# Side-chain replacements in a minibinder against a DUF4376 protein

The target is a DUF4376 domain-containing protein from Rhodobacterales.

Target sequence: MPNIDLSQLVTAEDKATTARAAKYADLADLRWQRETGGLDLPDGLSVTTTREAQAQIASTVQNISAGLITEPVAWKLASGWADLTAAQITVIAGAVTDHVRCCFTAERNVAGQLAAQPGSLSGIDLDTIFGTAYAQAAQQWS

Starting binder sequence: FSIAAMKRFLRHLANVHRSLEEKLARLRASGEASKEEIEQTARDAKDIQELAERVQRQKEKAERELNQ

Predicted structure:
């Protein structure tokens, strides 16, 4: 059997498969950027939505419920410092949870659109398509 | 802010307000709840309702502007 150097085999088919995988990776990165990039709420509130912030919000709600911390809680929002009651934190937690759900719903929707494309994905504007899918998810869950 | 985003936020506010009103009713029926806890719960419910009214007015303004 001849010894074939597989490191030198690159086909148009391999390049096309790699390009499509890269587009799906770009989509996941865009979802992560939108998910973690903060959330502006009505009444002038801006909330940090990093994974750490998401975890801190959930933990704070749980710890207040368990009697481990006393409200109001000094909280550093993206909009500035606030003293938050349990009620206010719960409203923010609901809004952040809804935001994250919309981000993942939008990613799934856009992934379906990419999968339905028979050819190159190079002309697809992910920002625009994701934004539309997010808005649709937001309407569906409202 | 989109009208849909304000509707979702109002739903969260309504859910929290309902929970606070239910808690307030339980506290008032209990012989063991402190005056301070009852008053704080009532203030929290009032604060959430006032926020909901502000967001509702914001949403109604956006709806009027959309219909122009």
């Amino acid at each position: 059997m001849p010894n074939i150097d597989l490191s030198q085999l690159v086909t148009a088919e391999d390049k096309a498969t790699t390009a499509r995988a890269a587009k799906y990776a770009d989509l996941a990165d865009l979802r992560w950027q939108r998910e973690t990039g903060g959330l502006d709420l009505p009444d002038g509130l801006s909330v940090t939505t990093t994974r750490e912030a998401q975890a801190q919000i959930a933990s704070t709600v749980q710890n207040i419920s368990a009697g481990l911390i006393t409200e109001p809680v000094a909280w550093k929002l993206a909009s500035g410092w606030a003293d938050l009651t349990a009620a206010q934190i719960t409203v923010i937690a609901g809004a952040v949870t809804d935001h994250v759900r919309c981000c993942f719903t939008a990613e799934r929707n856009v992934a379906g659109q990419l999968a339905a494309q028979p050819g190159s994905l190079s002309g697809i504007d992910l920002d625009t398509i994701f934004g539309t899918a997010y808005a649709q998810a937001a309407q569906q869950w409202s | 802010f989109s009208i849909a985003a304000m509707k979702r936020f109002l739903r969260h506010l309504a859910n929290v307000h309902r929970s606070l009103e239910e808690k307030l009713a339980r506290l008032r029926a209990s012989g063991e709840a402190s005056k301070e806890e009852i008053e704080q719960t009532a203030r929290d419910a009032k604060d959430i309702q006032e926020l909901a009214e502000r967001v509702q007015r914001q949403k109604e303004k956006a709806e009027r502007e959309l219909n122009q």

All structures, and all gains, losses and ties in binding, are computed rather than measured.

Candidate 1. Is the p.Gln58Lys variant predicted to bind more strongly than the starting design? Prediction: yes, more strongly. On the binder's second helix, Gln58 only grazes target Pro42 and Asp43, whereas lysine hydrogen-bonds to the Pro42 backbone. Its reach and positive charge may suit this acidic loop. Binder His12 also trades contact with target Ala95 for a hydrogen bond to Asp98. This candidate becomes the baseline, the best design so far, on which further replacements are made.

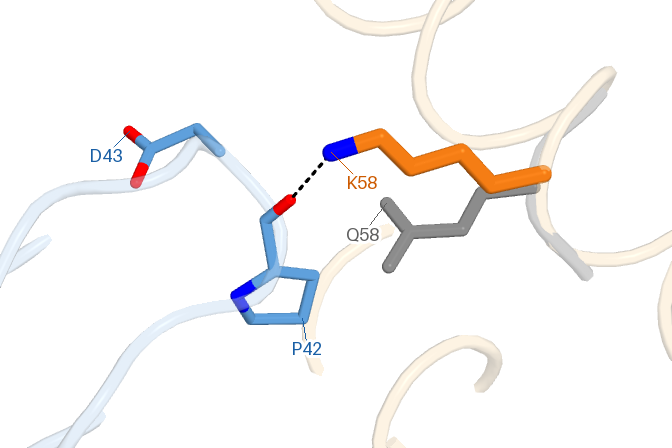
Binder p.Gln58Lys beside target Pro42 and Asp43, with the old side chain gray, the new one orange and target residues blue. The close-ups each come from a single predicted structure, whose polar contacts are dashed; the text follows the consensus of the predictions, so the two can differ.

Candidate 2. Relative to the baseline, would p.Phe9Ile be expected to raise or lower binding? Prediction: lower it sharply. Phe9, on the binder's first helix, rests against target Leu41, Pro42, Asp43, Val91 and Ala95. The variant cannot be placed reliably, but isoleucine is probably too small to span that largely hydrophobic patch.

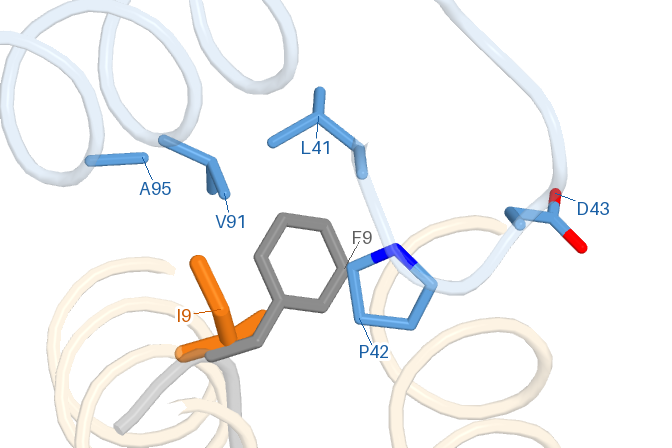
Binder p.Phe9Ile with target Leu41, Pro42, Asp43, Val91 and Ala95.

Candidate 3. Is the modelled effect of p.Arg8Asn on affinity enhancing, neutral or detrimental? Prediction: enhancing. Asparagine keeps this first-helix position's hydrogen bond to the backbone of target Ala138 but gives up arginine's packing against Ala138, Trp141 and Ser142. Binder Ala4 now meets target Ala138, while binder Arg11 loses its hydrogen bond to the target's Trp141 backbone. The shorter side chain may let the helix settle closer. Asn8 joins the baseline.

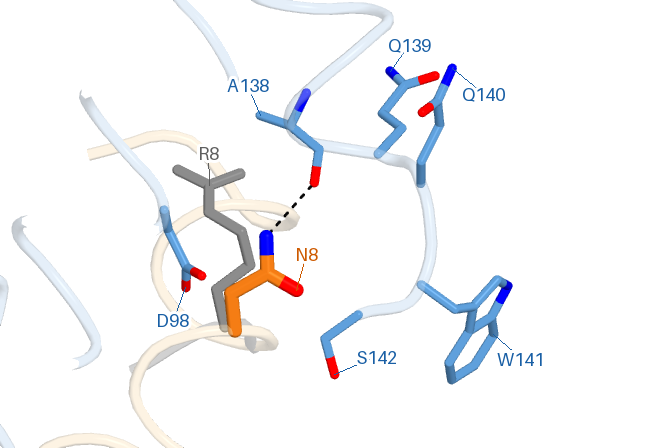
Binder p.Arg8Asn with target Asp98 and Ala138 through Ser142.

Candidate 4. What binding outcome is expected for p.Leu51Pro? Prediction: likely comparable to the baseline. Proline retains little of leucine's contact with target Asp43, and binder Ala4 leaves target Ala138. Second-helix neighbors Arg54 and Val55 gain contacts with that aspartate and may compensate. Leu51 stays.

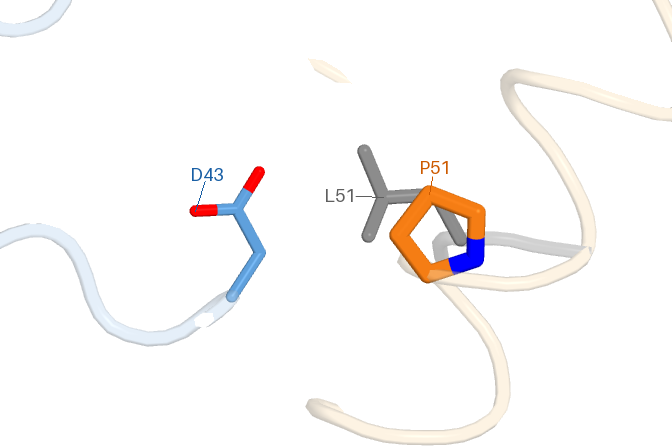
Binder p.Leu51Pro beside target Asp43.

Candidate 5. Is the p.Val55His variant computed to be a stronger binder than the baseline? Prediction: no, far weaker. Val55, on the binder's second helix, sits against target Pro42. No dependable arrangement emerges with histidine, whose larger, more polar ring may fit poorly there.

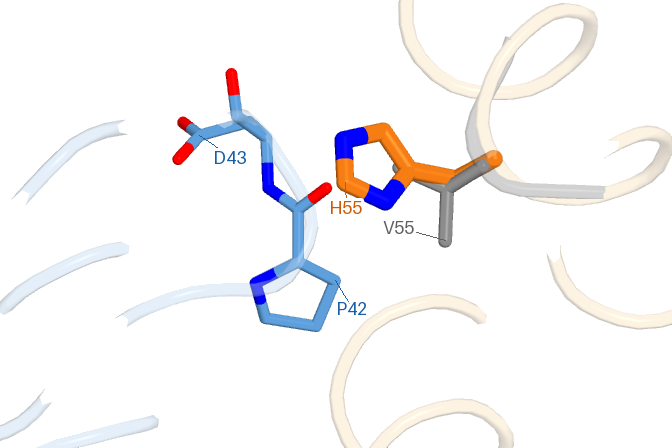
Binder p.Val55His, laid onto the earlier design's pose, with target Pro42 and Asp43.

Candidate 6. Would p.Arg11Trp together with p.Lys58Phe be expected to raise or lower binding? Prediction: lower it greatly. In the baseline, binder Arg11 skims target Trp141 and binder Lys58 hydrogen-bonds to the target's Pro42 backbone. The variant docks differently, with Trp11 just reaching target Ser65 and Phe58 against target Arg101 and Trp141. Both replacements swap a positive charge for an aromatic ring, and their effects cannot be separated.

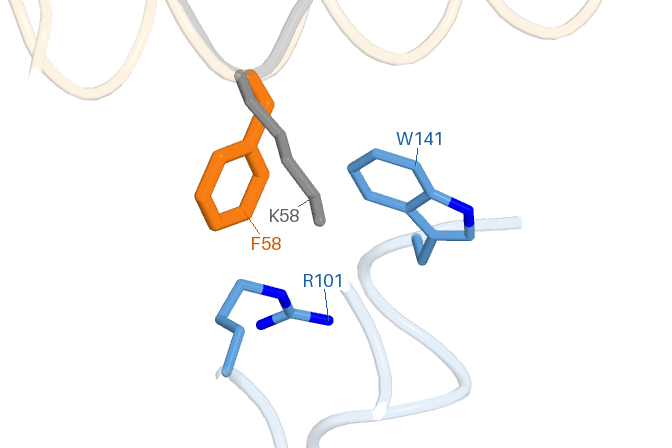
Binder p.Lys58Phe with target Arg101 and Trp141, the old binder laid onto the new pose.

Candidate 7. How should the modelled effect of p.Arg11Leu be classified: enhancing, neutral or detrimental? Prediction: strongly detrimental. The variant's placement is uncertain, and the faint contact between first-helix Arg11 and target Trp141 does not explain so large a loss.

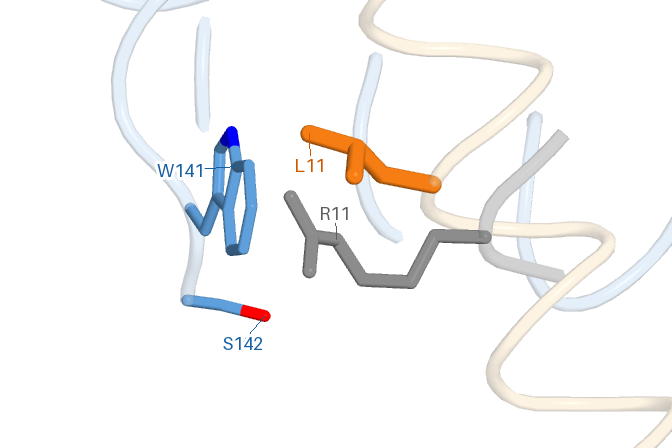
Binder p.Arg11Leu with target Trp141 and Ser142.

Candidate 8. What is the expected binding outcome of p.Arg11Gly? Prediction: likely much impaired relative to the baseline. Arginine's light touch on target Trp141 gives way to no lasting contact, and binder Ala4 loses target Ala138. The missing charge, or glycine's tendency to loosen helices, may be responsible.

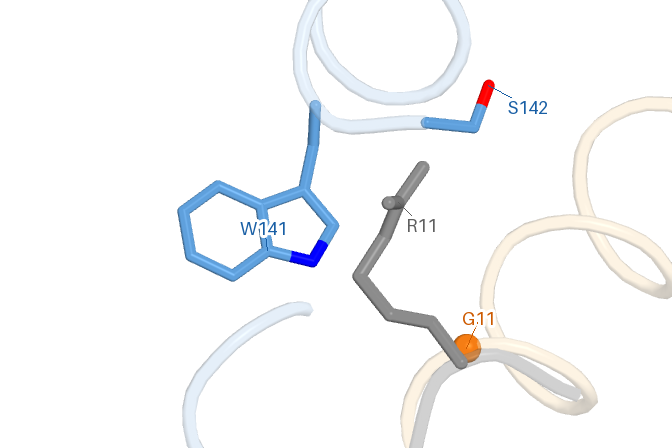
Binder p.Arg11Gly with target Trp141 and Ser142.

Candidate 9. Is the p.His12Ile variant predicted to bind more tightly than the baseline? Prediction: no, more weakly. From the binder's first helix, His12 lies against target Val91, Gly94 and Asp98, hydrogen-bonding to Asp98 and the Gly94 backbone. Isoleucine touches target Val91, Gly94 and Ala95 but cannot make those bonds, which probably accounts for the loss. Nearby contacts also shift, and a new hydrogen bond from binder Asn8 to target Asp98 apparently fails to compensate.

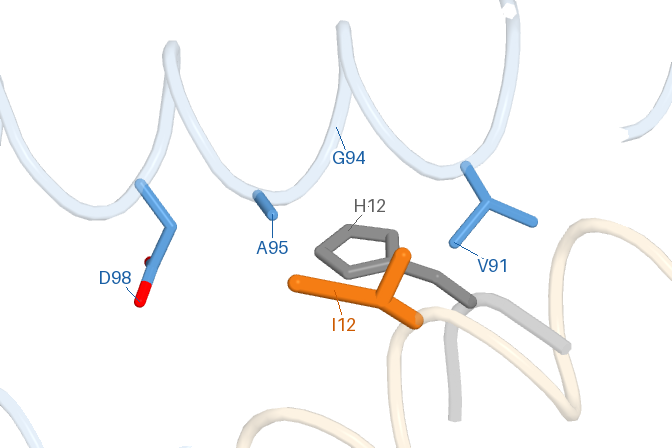
Binder p.His12Ile with target Val91, Gly94, Ala95 and Asp98.

Candidate 10. Would p.Leu13Met with p.Ile48Val be expected to raise or lower binding? Prediction: lower it steeply. On the binder's first helix, Met13 meets target Val91 as leucine does. On the second, Val48 hardly reaches target Ala87, against which isoleucine rests. Looser hydrophobic packing is plausible, but neither replacement is tested alone.

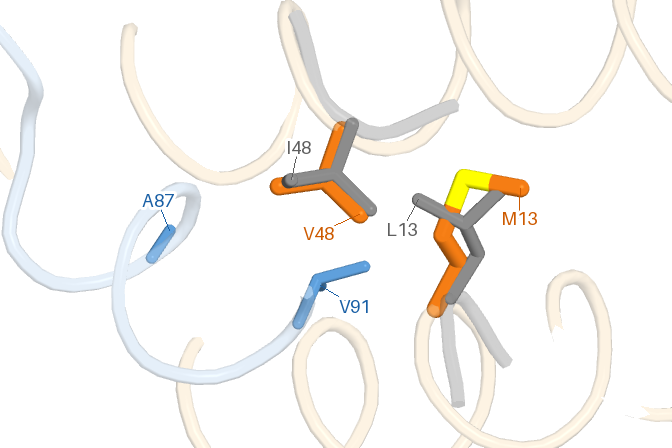
Binder p.Leu13Met and p.Ile48Val with target Ala87 and Val91.

Candidate 11. Is the computed effect of p.Arg11Glu enhancing, neutral or detrimental? Prediction: severely detrimental. Arginine only brushes target Trp141, yet glutamate yields no trustworthy complex. Since leucine, glycine and glutamate all fare badly, positive charge may matter here, perhaps because target Asp98 is nearby.

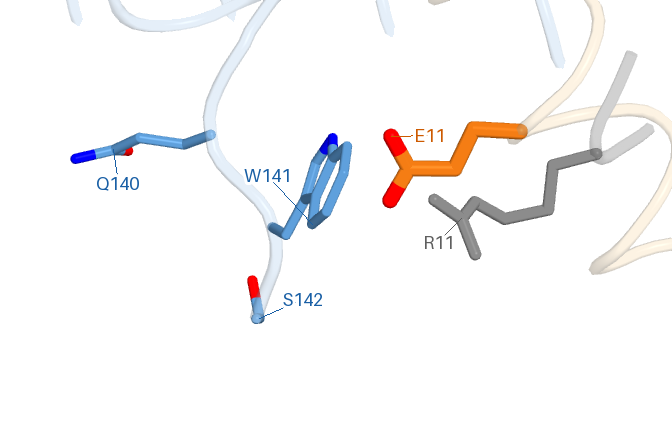
Binder p.Arg11Glu with target Gln140, Trp141 and Ser142.

Candidate 12. How is p.Ala5Gln expected to compare with the baseline in binding? Prediction: likely about the same. First-helix Ala5 is marginally in contact with target Pro42, and glutamine is just as marginal near target Tyr134 and Ala138. The position appears peripheral, and Ala5 stays.

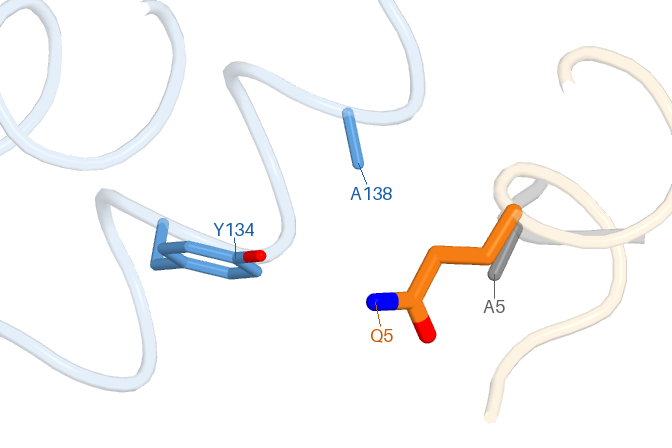
Binder p.Ala5Gln with target Tyr134 and Ala138.

Candidate 13. Is the p.Met6Tyr variant modelled as a stronger binder than the baseline? Prediction: yes, stronger. Both side chains reach from the first helix to target Pro42, but an aromatic ring may lie more snugly against proline. Binder Arg11 also regains its hydrogen bond to the target's Trp141 backbone, and binder Val55 adds contact with target Asp43. Tyr6 is carried forward.

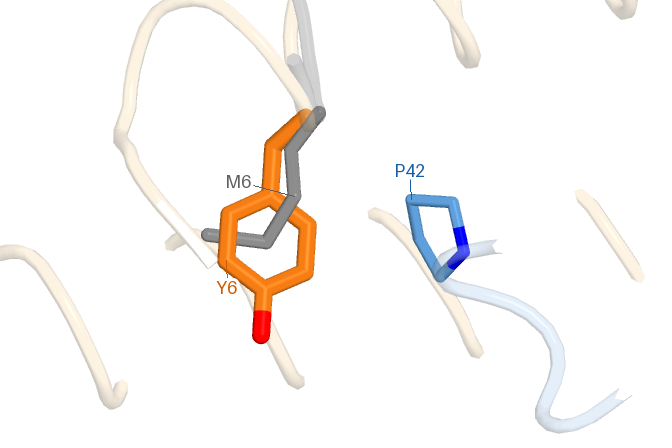
Binder p.Met6Tyr beside target Pro42.

Candidate 14. Would p.Val16Gly combined with p.Lys58Val be expected to raise or lower binding? Prediction: lower it by a wide margin. Glycine removes the first-helix side chain that nestles among target Ala87, Thr90 and Val91, while valine cannot reproduce lysine's hydrogen bond to target Pro42. No reliable bound structure results, and either loss could contribute.

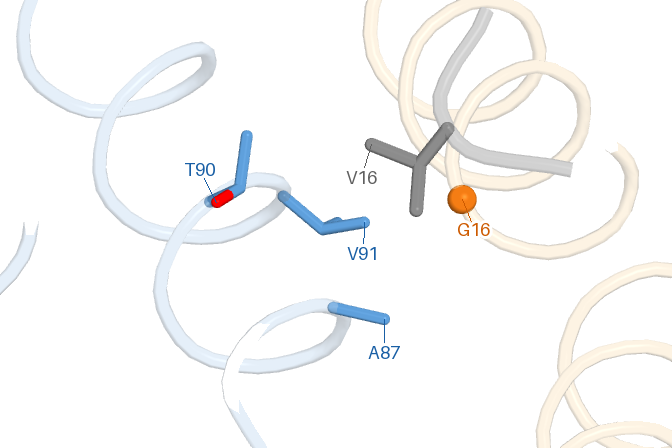
Binder p.Val16Gly with target Ala87, Thr90 and Val91.

Candidate 15. Is p.Val16Leu enhancing, neutral or detrimental for computed affinity? Prediction: highly detrimental. Leucine keeps valine's contacts with target Ala87 and Thr90 but loses Val91. Binder His12, Leu51 and Val55 also part from target Val91, Asp43 and Pro42, respectively, suggesting that the longer side chain props the interface open.

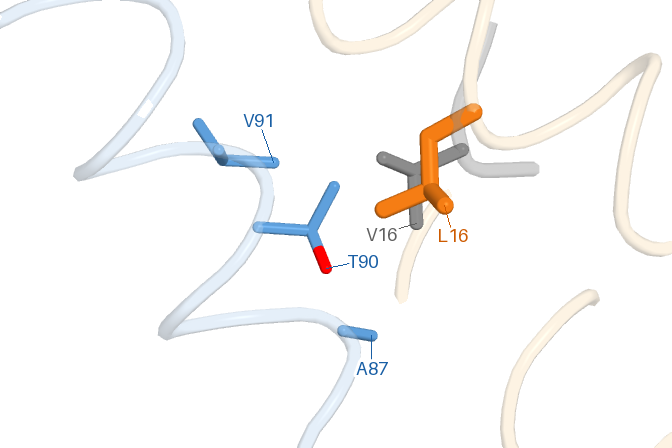
Binder p.Val16Leu with target Ala87, Thr90 and Val91.

Candidate 16. What binding outcome is expected for p.Gln40Lys with p.Leu51Thr? Prediction: likely improved over the baseline. On the binder's second helix, Gln40 has no persistent partner, whereas lysine lies against target Glu71 and forms a salt bridge. Threonine keeps only a trace of leucine's contact with target Asp43. The charge pair is a plausible reason for the gain, though neither replacement is isolated. Both enter the baseline.

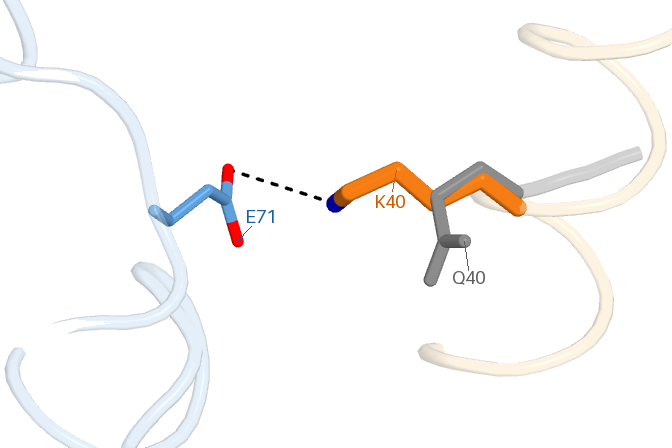
Binder p.Gln40Lys beside target Glu71.

Candidate 17. Is the variant with p.Asn8Arg and p.Lys58Met predicted to bind more strongly than the baseline? Prediction: no, more weakly. Binder Arg8 gains a salt bridge with target Asp98 and broader packing, but forfeits asparagine's hydrogen bonds to the backbone of target Ala138 and Ser142. Methionine scarcely meets target Pro42 and loses lysine's hydrogen bond. Candidates 1 and 3 suggest that both replacements could carry a cost.

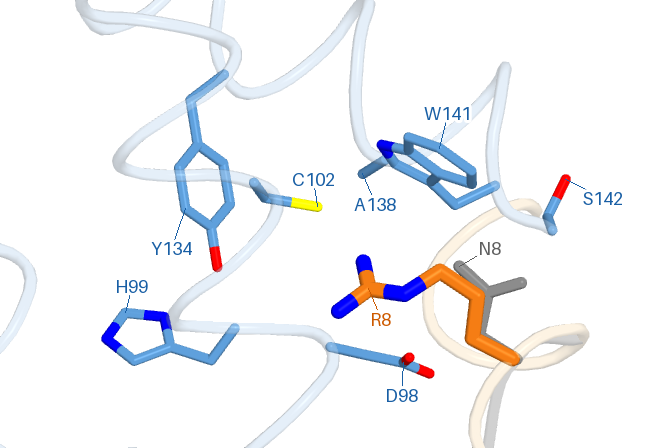
Binder p.Asn8Arg with target residues including Asp98, Ala138, Trp141 and Ser142.

The best design overall is candidate 16, carrying p.Met6Tyr, p.Arg8Asn, p.Gln40Lys, p.Leu51Thr and p.Gln58Lys. It is predicted to bind far better than the start, and its interface is modelled with confidence.

Final binder sequence: FSIAAYKNFLRHLANVHRSLEEKLARLRASGEASKEEIEKTARDAKDIQETAERVQRKKEKAERELNQ

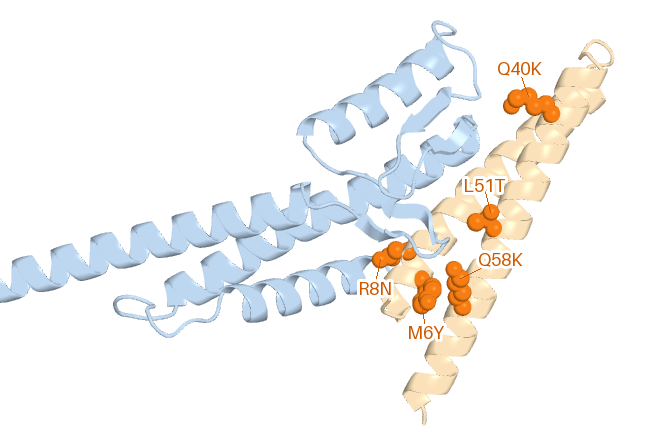
The whole final complex, with the target pale blue, the binder pale orange and side chains that differ from the start as orange spheres.

Against this target, the predictions favor a closely fitted hydrophobic center. Binder Phe9 spans the target's Leu41–Pro42 loop and the helix bearing Val91, while aromatic Tyr6 and compact Val55 of the binder meet that proline. Binder position 16 favors valine over the longer leucine, and Leu13 and Ile48, tested only together, are best retained.

Around this center, the predictions favor polar binder side chains with specific partners: Asn8 for the backbone of target Ala138 and Ser142, His12 for target Gly94 and Asp98, and Lys58 for the backbone of target Pro42. They also favor binder Arg11, which pairs with target Asp98 in the final model, and probably Lys40 opposite target Glu71. Binder positions 5 and 51 appear tolerant. The changes to avoid in the binder are shrinking Phe9, enlarging Val16 or Val55, removing the hydrogen bonds of His12 or Lys58, and replacing Arg11 with an uncharged or acidic residue.